# Reading a minibinder's interface with a tail protein

The binder covers a surface of the tail protein formed mainly by two stretches of chain. One is mostly strand and mixes charged with hydrophobic side chains, while the other runs from a loop into a strand.

Target sequence: MNARIPIGNVMGAQKISRLNEQFKVKLGTWWEFEHIRKGLSIDKWEQGNVCTAQGLNHMLDVVFHAVTAIATWYIGIFEDNVTPSDGTTYAVPVFTECSAYTEAARVAYVEAAAGSKSITNSASKATFTMNGTKTIYGAALFGGGTDPTVISNTAGGGTIFAASKFALSKSVVATDVLLVTCTITLADV

Starting binder, 64 residues: QYSFDELYSYPYESIGFTKEDNKALFDKHDKDGNGFLTDAENEEFSKDVNAEIEKRVEELEKQQ

Computed backbone of the complex, before any changes:
């Protein structure tokens, strides 16, 4: 669930209203997905999504408060109909992760160097080769903690940077491939 | 709420599932006819879309 913030009643000027609309910008992450069955691309979709408070605080702390950066990040997919929010955390993600694929759990986010205020894994997309029949509802970006490469919320704390629930759920069967691209952009709005 | 343009981003050419076919499924679930689906309506639309994809993939496989 995206945060519901009561619209503060500004002083009523139309100019102020247009400024508020100009500040309505998707910030954080943009996700692209492809569903492949027996070598055939049968669906593609993309969407912006929630950046968590946990993830954004980590970025601020690394840059401005001398916190050691999380060096490696991983993409997981989830199999229940739950909408993550900015309050979603690694310890309490509220969703159930899917493990029905052949790759090692939580597939590495293999990014290229940042450019144009953006960083992406588009050159080395996260690949999920499904090994069972599932309905997939979204994906998330995990890092830190005791072992971010496994599907667990192990003590030691980790970070979910962002989570994206699909507008349409995706039914998959064994041998289907899901390709996941996550692009992170930091821009003034 | 979800409009059809928000939900339809990829032509399913490989399986012959046209935009018109997809829109027909959308309209079936748009109870108010206002061009938008509630979250609950979209869940049912998603099921129909997934079922149609499976049907068409199965039909394509039988032609081999």
């Amino acid at each position: 669930m995206n945060a519901r913030i009561p619209i503060g009643n500004v002083m009523g000027a139309q100019k102020i209203s247009r400024l508020n609309e100009q500040f309505k910008v998707k910030l954080g992450t943009w996700w692209e997905f492809e569903h492949i069955r027996k070598g055939l691309s049968i669906d593609k979709w993309e969407q912006g999504n929630v950046c968590t408070a946990q993830g954004l605080n980590h970025m601020l702390d690394v840059v401005f408060h001398a916190v050691t950066a999380i060096a490696t990040w991983y993409i997981g997919i989830f199999e229940d109909n739950v909408t993550p929010s900015d309050g979603t955390t690694y310890a309490v993600p509220v969703f159930t992760e899917c493990s029905a694929y052949t790759e090692a759990a939580r597939v590495a986010y293999v990014e290229a160097a940042a450019g144009s205020k953006s960083i992406t894994n588009s050159a080395s997309k996260a690949t999920f080769t499904m090994n069972g029949t599932k309905t997939i509802y979204g994906a998330a970006l995990f890092g830190g903690g005791t072992d971010p490469t496994v599907i667990s919320n192990t003590a030691g704390g980790g970070t979910i940077f962002a989570a994206s629930k699909f507008a349409l759920s995706k039914s998959v069967v064994a041998t289907d491939v899901l390709l996941v691209t996550c692009t992170i952009t930091l821009a003034d709005v | 709420q979800y409009s059809f343009d928000e939900l339809y981003s990829y032509p399913y050419e490989s399986i012959g599932f046209t935009k018109e076919d997809n829109k027909a499924l959308f309209d079936k679930h748009d109870k108010d006819g206002n061009g938008f689906l509630t979250d609950a309506e979209n869940e049912e639309f998603s099921k129909d879309v997934n079922a149609e994809i499976e049907k068409r993939v199965e039909e394509l496989e039988k032609q081999q």

The binder's first helix lies along target Leu40 to Lys44, and the loop before it rests on target Ala167 and Leu168. Its third helix follows target Ala167 to Ser171 and also reaches Asn81, Arg37 and Lys38.

All structures and binding effects here come from computation, not measurement. Each variant is made from and compared with the best design so far, called the parent.

## The first and third helices

According to the structural model, changing isoleucine 15 to leucine and glutamate 43 to aspartate leaves binding about the same. In the first helix, Leu15 rests on target Ile42 as isoleucine did. In the third, Asp43 keeps the hydrogen bond to target Asn81. Both edits preserve side-chain chemistry, which probably explains the tie, and the parent stays.

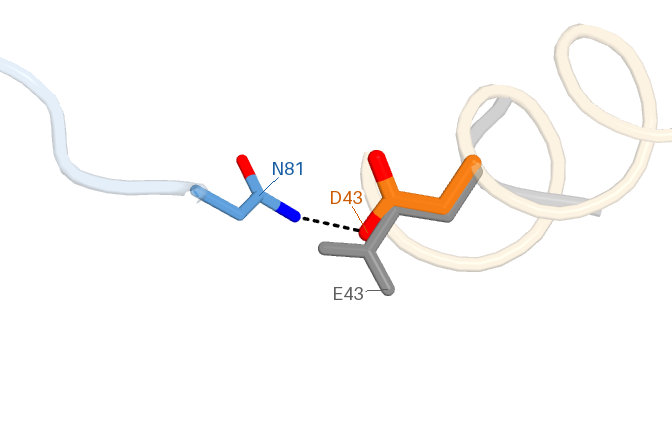
Glutamate 43 to aspartate beside target Asn81, with the old side chain gray, the new one orange and the target blue. Here and below, any dashes link polar atoms that lie close in one sampled model; the text counts only contacts that most of the models share.

In terms of predicted binding, tyrosine 10 to histidine with asparagine 50 to serine is a step backward. Tyr10 in the first helix lies against target Asp43 and Lys44, which histidine only grazes. Asn50 in the third hydrogen-bonds to the backbone of target Ser169 and Ser171, whereas the shorter serine bonds only to Ser171. Binder Glu54 also loses its salt bridge to target Arg37. Either edit could be responsible.

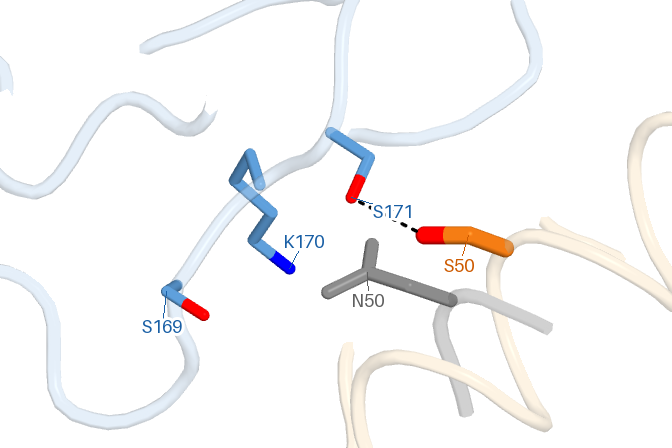
Asparagine 50 to serine, with target Ser169, Lys170 and Ser171.

With tyrosine 12 to glutamate and asparagine 50 to aspartate, binding is expected to fall sharply. The binder can no longer be placed reliably, so only the old contacts offer clues. Tyr12 leans on target Asp43, which could repel a glutamate, and aspartate lacks the amide with which Asn50 can donate hydrogen bonds.

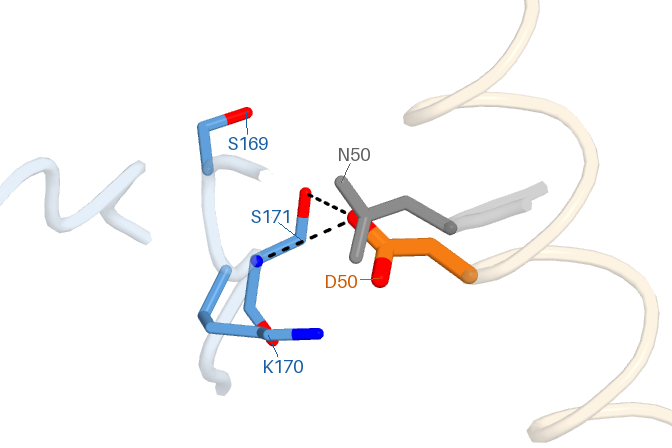
Asparagine 50 to aspartate near target Ser169 to Ser171.

The variant with tyrosine 12 to phenylalanine alone is a worse predicted binder than the parent. The ring, now without its hydroxyl, still meets target Asp43 and adds Ile42. However, the binder shifts, and its Ser14 loses contact with target Leu40. That rearrangement may cost more than the new packing returns.

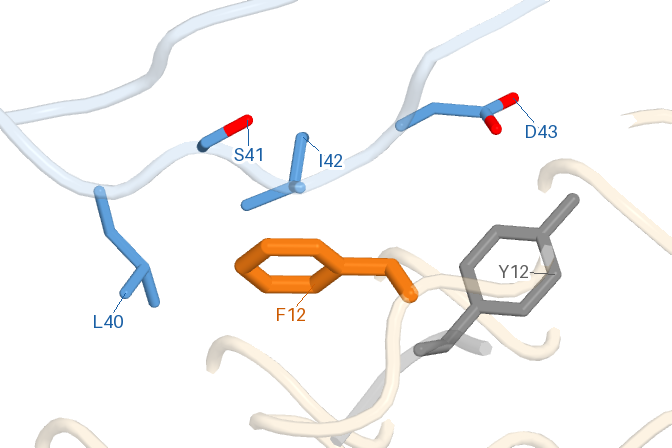
Tyrosine 12 to phenylalanine beside target Leu40 to Asp43.

## Around the target's Leu168 loop

Computationally, the binder carrying serine 46 to phenylalanine and asparagine 50 to leucine binds far less favorably than the parent. No dependable complex emerges. The small Ser46 of the third helix sits against target Leu168, where a ring may not fit, and leucine cannot make the side-chain hydrogen bonds of Asn50. The two effects cannot be separated.

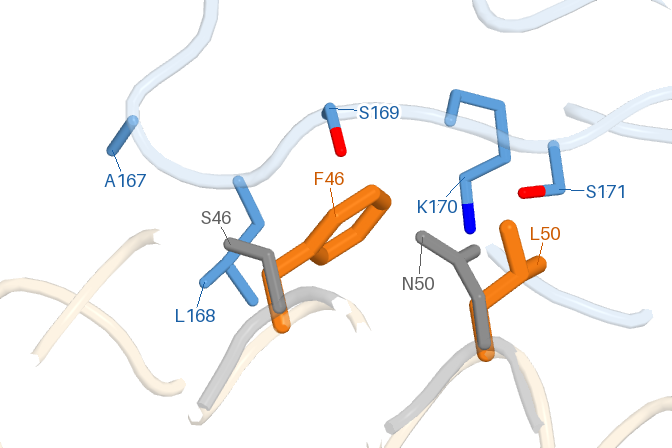
Serine 46 to phenylalanine and asparagine 50 to leucine, laid onto the parent's pose by target Ala167 to Ser171.

For asparagine 50 to glutamine, the prediction is that binding worsens greatly. Glutamine keeps the amide and adds just one methylene, yet the binder's position becomes uncertain. This single edit suggests that bonding to the backbone of target Ser169 and Ser171 depends on reach as well as chemistry.

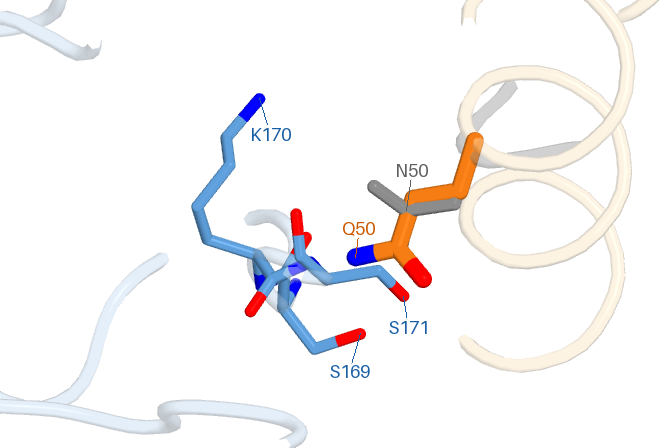
Asparagine 50 to glutamine, overlaid on the parent's pose near target Ser169 to Ser171.

According to the model, changing leucine 7 to asparagine greatly decreases binding. Leu7, in the binder's opening loop, covers target Ala167 and Leu168, and the variant has no well-defined placement. A polar amide is probably a poor partner for these two nonpolar side chains.

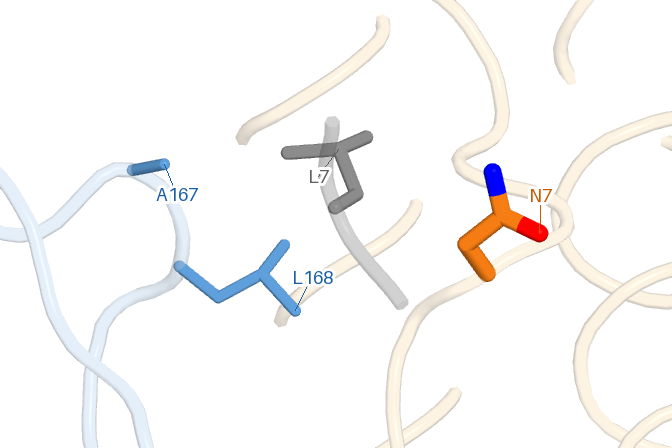
Leucine 7 to asparagine on the parent's pose, with target Ala167 and Leu168.

## Polar contacts along the third helix

In terms of modelled binding, glutamate 43 to lysine with isoleucine 53 to methionine is a large step backward. The first edit reverses the charge of the residue bonded to target Asn81. The second lengthens a third-helix side chain that only brushes target Ile42 and Lys170. Without a trustworthy structure of the variant, the cause remains open.

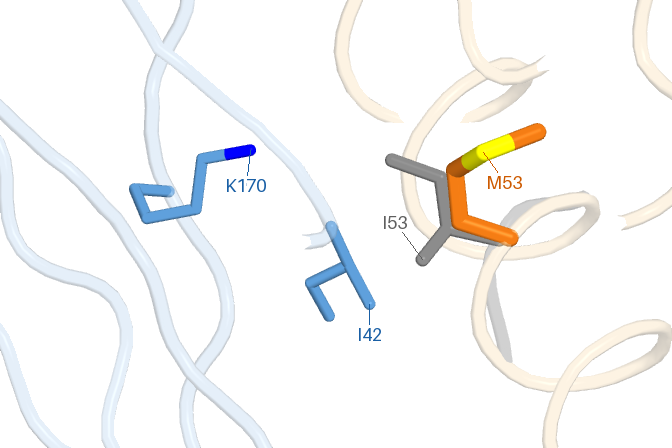
Isoleucine 53 to methionine on the parent's pose, with target Ile42 and Lys170.

Once glutamate 43 to phenylalanine is paired with asparagine 50 to histidine, binding is expected to drop steeply. Rings replace the residues that hydrogen-bond to target Asn81, Ser169 and Ser171, and the model settles on no clear arrangement. Lost bonds and added bulk are both plausible causes.

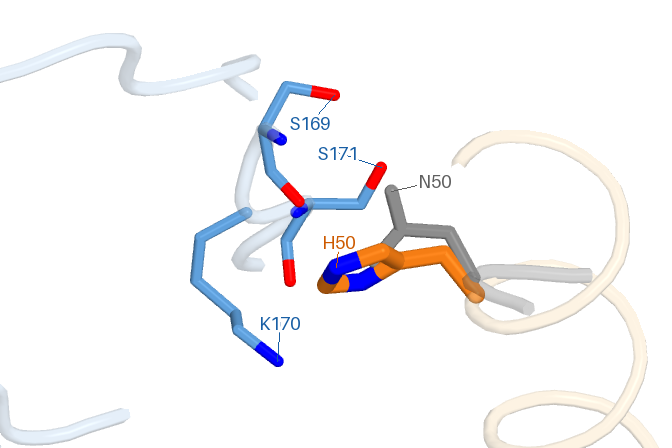
Asparagine 50 to histidine, laid onto the parent's pose beside target Ser169 to Ser171.

The variant with isoleucine 15 to leucine and glutamate 43 to leucine is predicted to be a far worse binder. Its contacts cannot be read with confidence, but Leu15 is tolerated on target Ile42 when binder position 43 is aspartate. That comparison points to Leu43, whose side chain cannot hydrogen-bond to target Asn81.

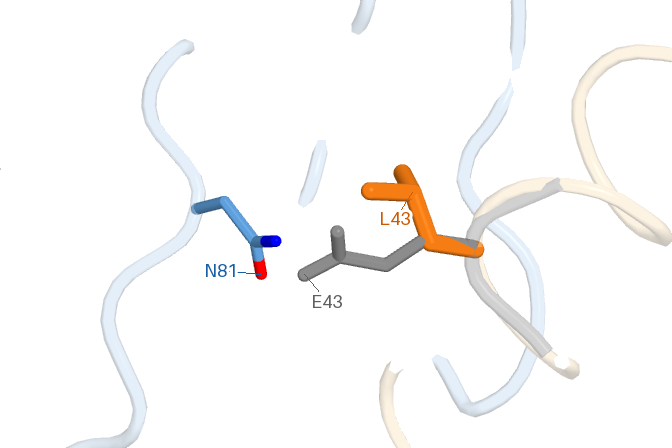
Glutamate 43 to leucine on the parent's pose, next to target Asn81.

Computationally, the binder carrying asparagine 50 to aspartate and glutamate 54 to tyrosine compares very unfavorably with the parent. It has no reliable docked position. The edits remove both the amide facing target Ser169 and Ser171 and the charge paired with target Arg37, and either loss could contribute.

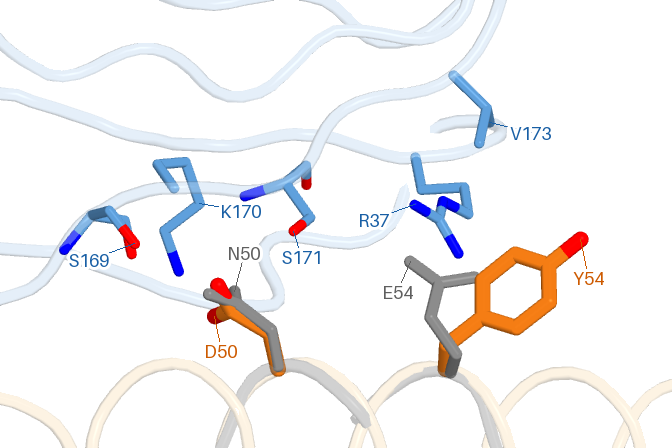
Asparagine 50 to aspartate and glutamate 54 to tyrosine on the parent's pose, with target Arg37, Ser169 to Ser171 and Val173.

For glutamate 54 to lysine alone, predicted binding worsens. The salt bridge to target Arg37 gives way to a glancing contact between two positive residues. New contacts elsewhere, including a hydrogen bond from binder Tyr12 to target Asp43, apparently do not offset the charge reversal.

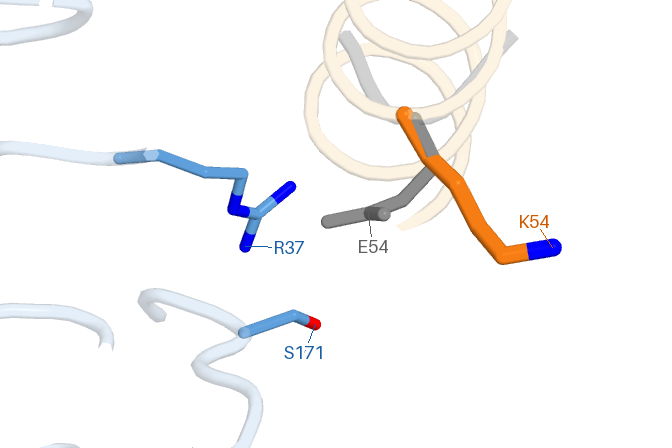
Glutamate 54 to lysine, with target Arg37 and Ser171.

## The first helix and the target's strand

According to the structural model, tyrosine 12 to phenylalanine with serine 14 to asparagine increases binding, and this variant becomes the parent. Both positions keep their target partners: Phe12 meets Asp43, while Asn14 touches Leu40 and bonds to the Ser41 backbone. Nearby, binder Ser9 gains a hydrogen bond to target Asp43 and binder Pro11 settles onto target Ser41 and Ile42, although binder Tyr10 leaves target Lys44. Since Phe12 alone is unfavorable, Asn14 makes the difference here, perhaps by seating the helix better.

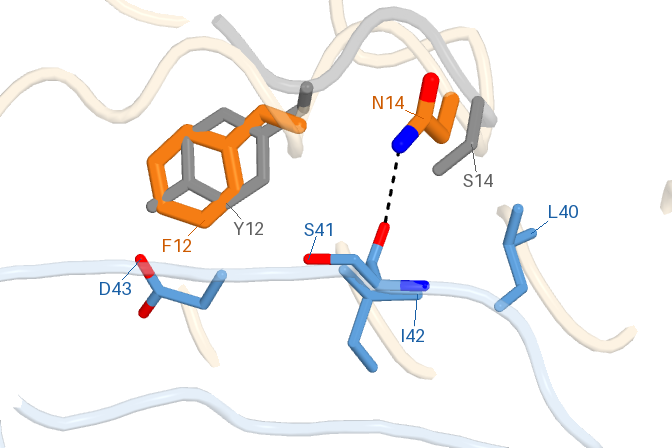
Serine 14 to asparagine and tyrosine 12 to phenylalanine along target Leu40 to Asp43.

In terms of predicted binding, glutamate 6 to leucine with asparagine 14 to valine is a long step back from the new parent. Position 6, in the opening loop, hardly reaches the target in either form. Val14 still touches target Leu40 but loses the bond to the Ser41 backbone. The binder shifts, and its Ser9 loses hydrogen bonds to target Asp43 and Lys44. The contacts suggest valine as the cause, though it is not tested alone.

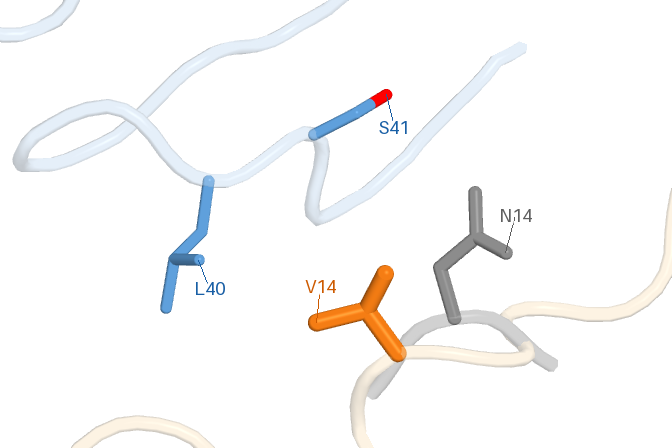
Asparagine 14 to valine by target Leu40 and Ser41, with the parent laid onto the new pose.

With phenylalanine 12 to tyrosine and glutamate 54 to methionine, binding is expected to stay roughly level, so the parent is kept. Either ring rests on target Asp43, while Met54 gives up the salt bridge and only skims target Arg37 and Val173. The bridge may be dispensable, or the restored tyrosine may compensate for it.

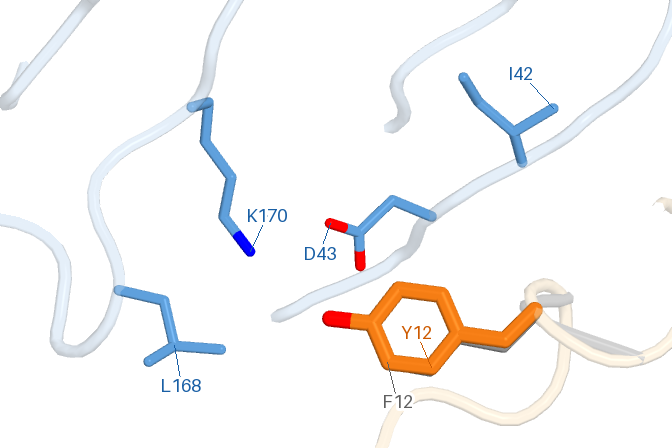
Phenylalanine 12 to tyrosine among target Ile42, Asp43, Leu168 and Lys170.

## Around target Leu168, Ile42 and Lys170

The asparagine 22 to phenylalanine variant is a better predicted binder and becomes the parent. Asn22, in the second helix, has no consistent contact with the target, whereas the ring just reaches target Leu168. Binder Leu7, Phe45 and Ser46 already surround that leucine, so Phe22 may extend a largely hydrophobic cluster, though so light a contact is an incomplete explanation.

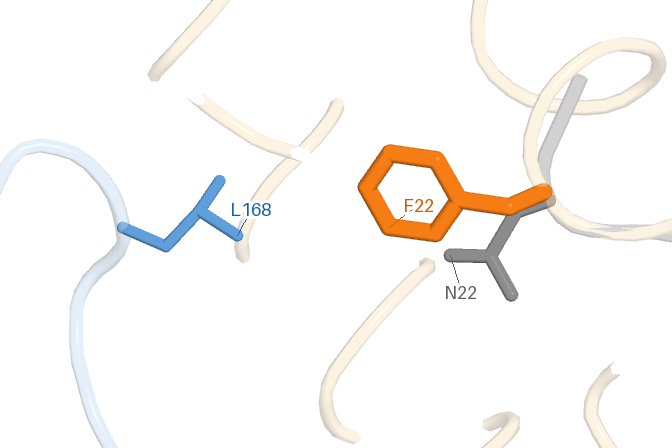
Asparagine 22 to phenylalanine near target Leu168.

Computationally, the binder carrying proline 11 to threonine and isoleucine 53 to valine binds more favorably than the parent, and both edits are carried forward. Thr11 covers target Ser41 to Lys44 just as proline did. The smaller Val53 still brushes target Ile42 but no longer Lys170, against which binder Asn50 now packs. Valine may make room, or threonine may relax the first helix, but neither edit is isolated.

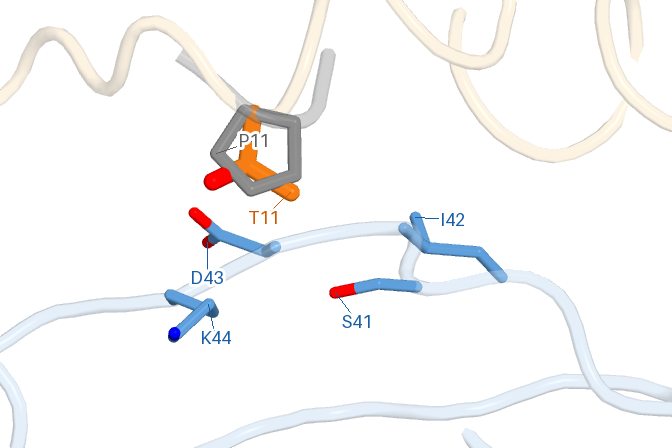
Proline 11 to threonine along target Ser41 to Lys44.

For asparagine 50 to threonine, modelled binding worsens greatly. The hydrogen bonds to target Ser169 and Ser171 and the packing against Lys170 disappear, leaving a faint touch on Ser171. Binder Ser46 also loses contact with target Leu168. A short, branched hydroxyl side chain apparently cannot stand in for the amide, and the parent stays.

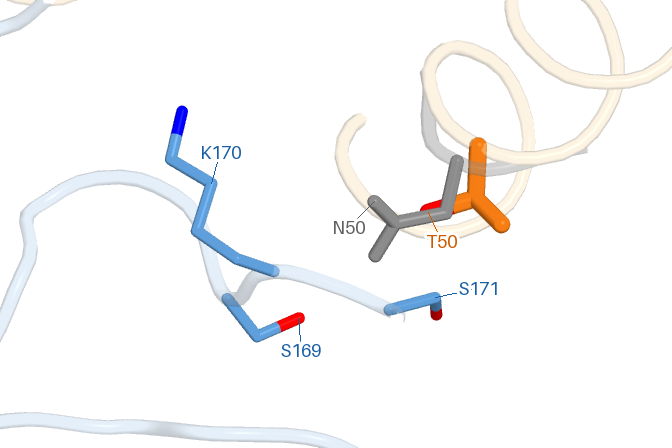
Asparagine 50 to threonine, with target Ser169, Lys170 and Ser171.

## The whole interface

The best design overall carries proline 11 to threonine, tyrosine 12 to phenylalanine, serine 14 to asparagine, asparagine 22 to phenylalanine and isoleucine 53 to valine. It is predicted to bind far better than the start, with a confidently modelled interface.

Final sequence: QYSFDELYSYTFENIGFTKEDFKALFDKHDKDGNGFLTDAENEEFSKDVNAEVEKRVEELEKQQ

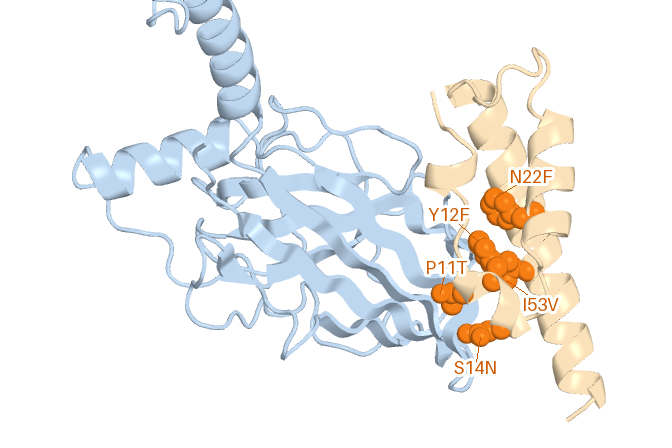
The final complex, with the target pale blue, the binder pale orange and the side chains that differ from the start as orange spheres.

The predictions favor asparagine at binder position 50, bonded to target Ser169 and Ser171. Every variant replacing it fares worse, including those with glutamine or threonine alone. They also favor hydrophobic cover for target Leu168 from Leu7 and Phe22, alongside the untested Phe45.

Along the target's strand, the favored binder has Asn14 bonded to the backbone of target Ser41, an aromatic ring at position 12, and isoleucine or leucine at 15. Thr11 and Val53 are supported only as a pair. Binder position 43 does best with an acidic side chain facing target Asn81, while position 54 accepts glutamate or, together with Tyr12, methionine.

The predictions argue against a polar residue such as asparagine at binder position 7, a hydrophobic one at 43, a positive charge facing target Arg37, and even a conservative replacement of the binder's Asn50.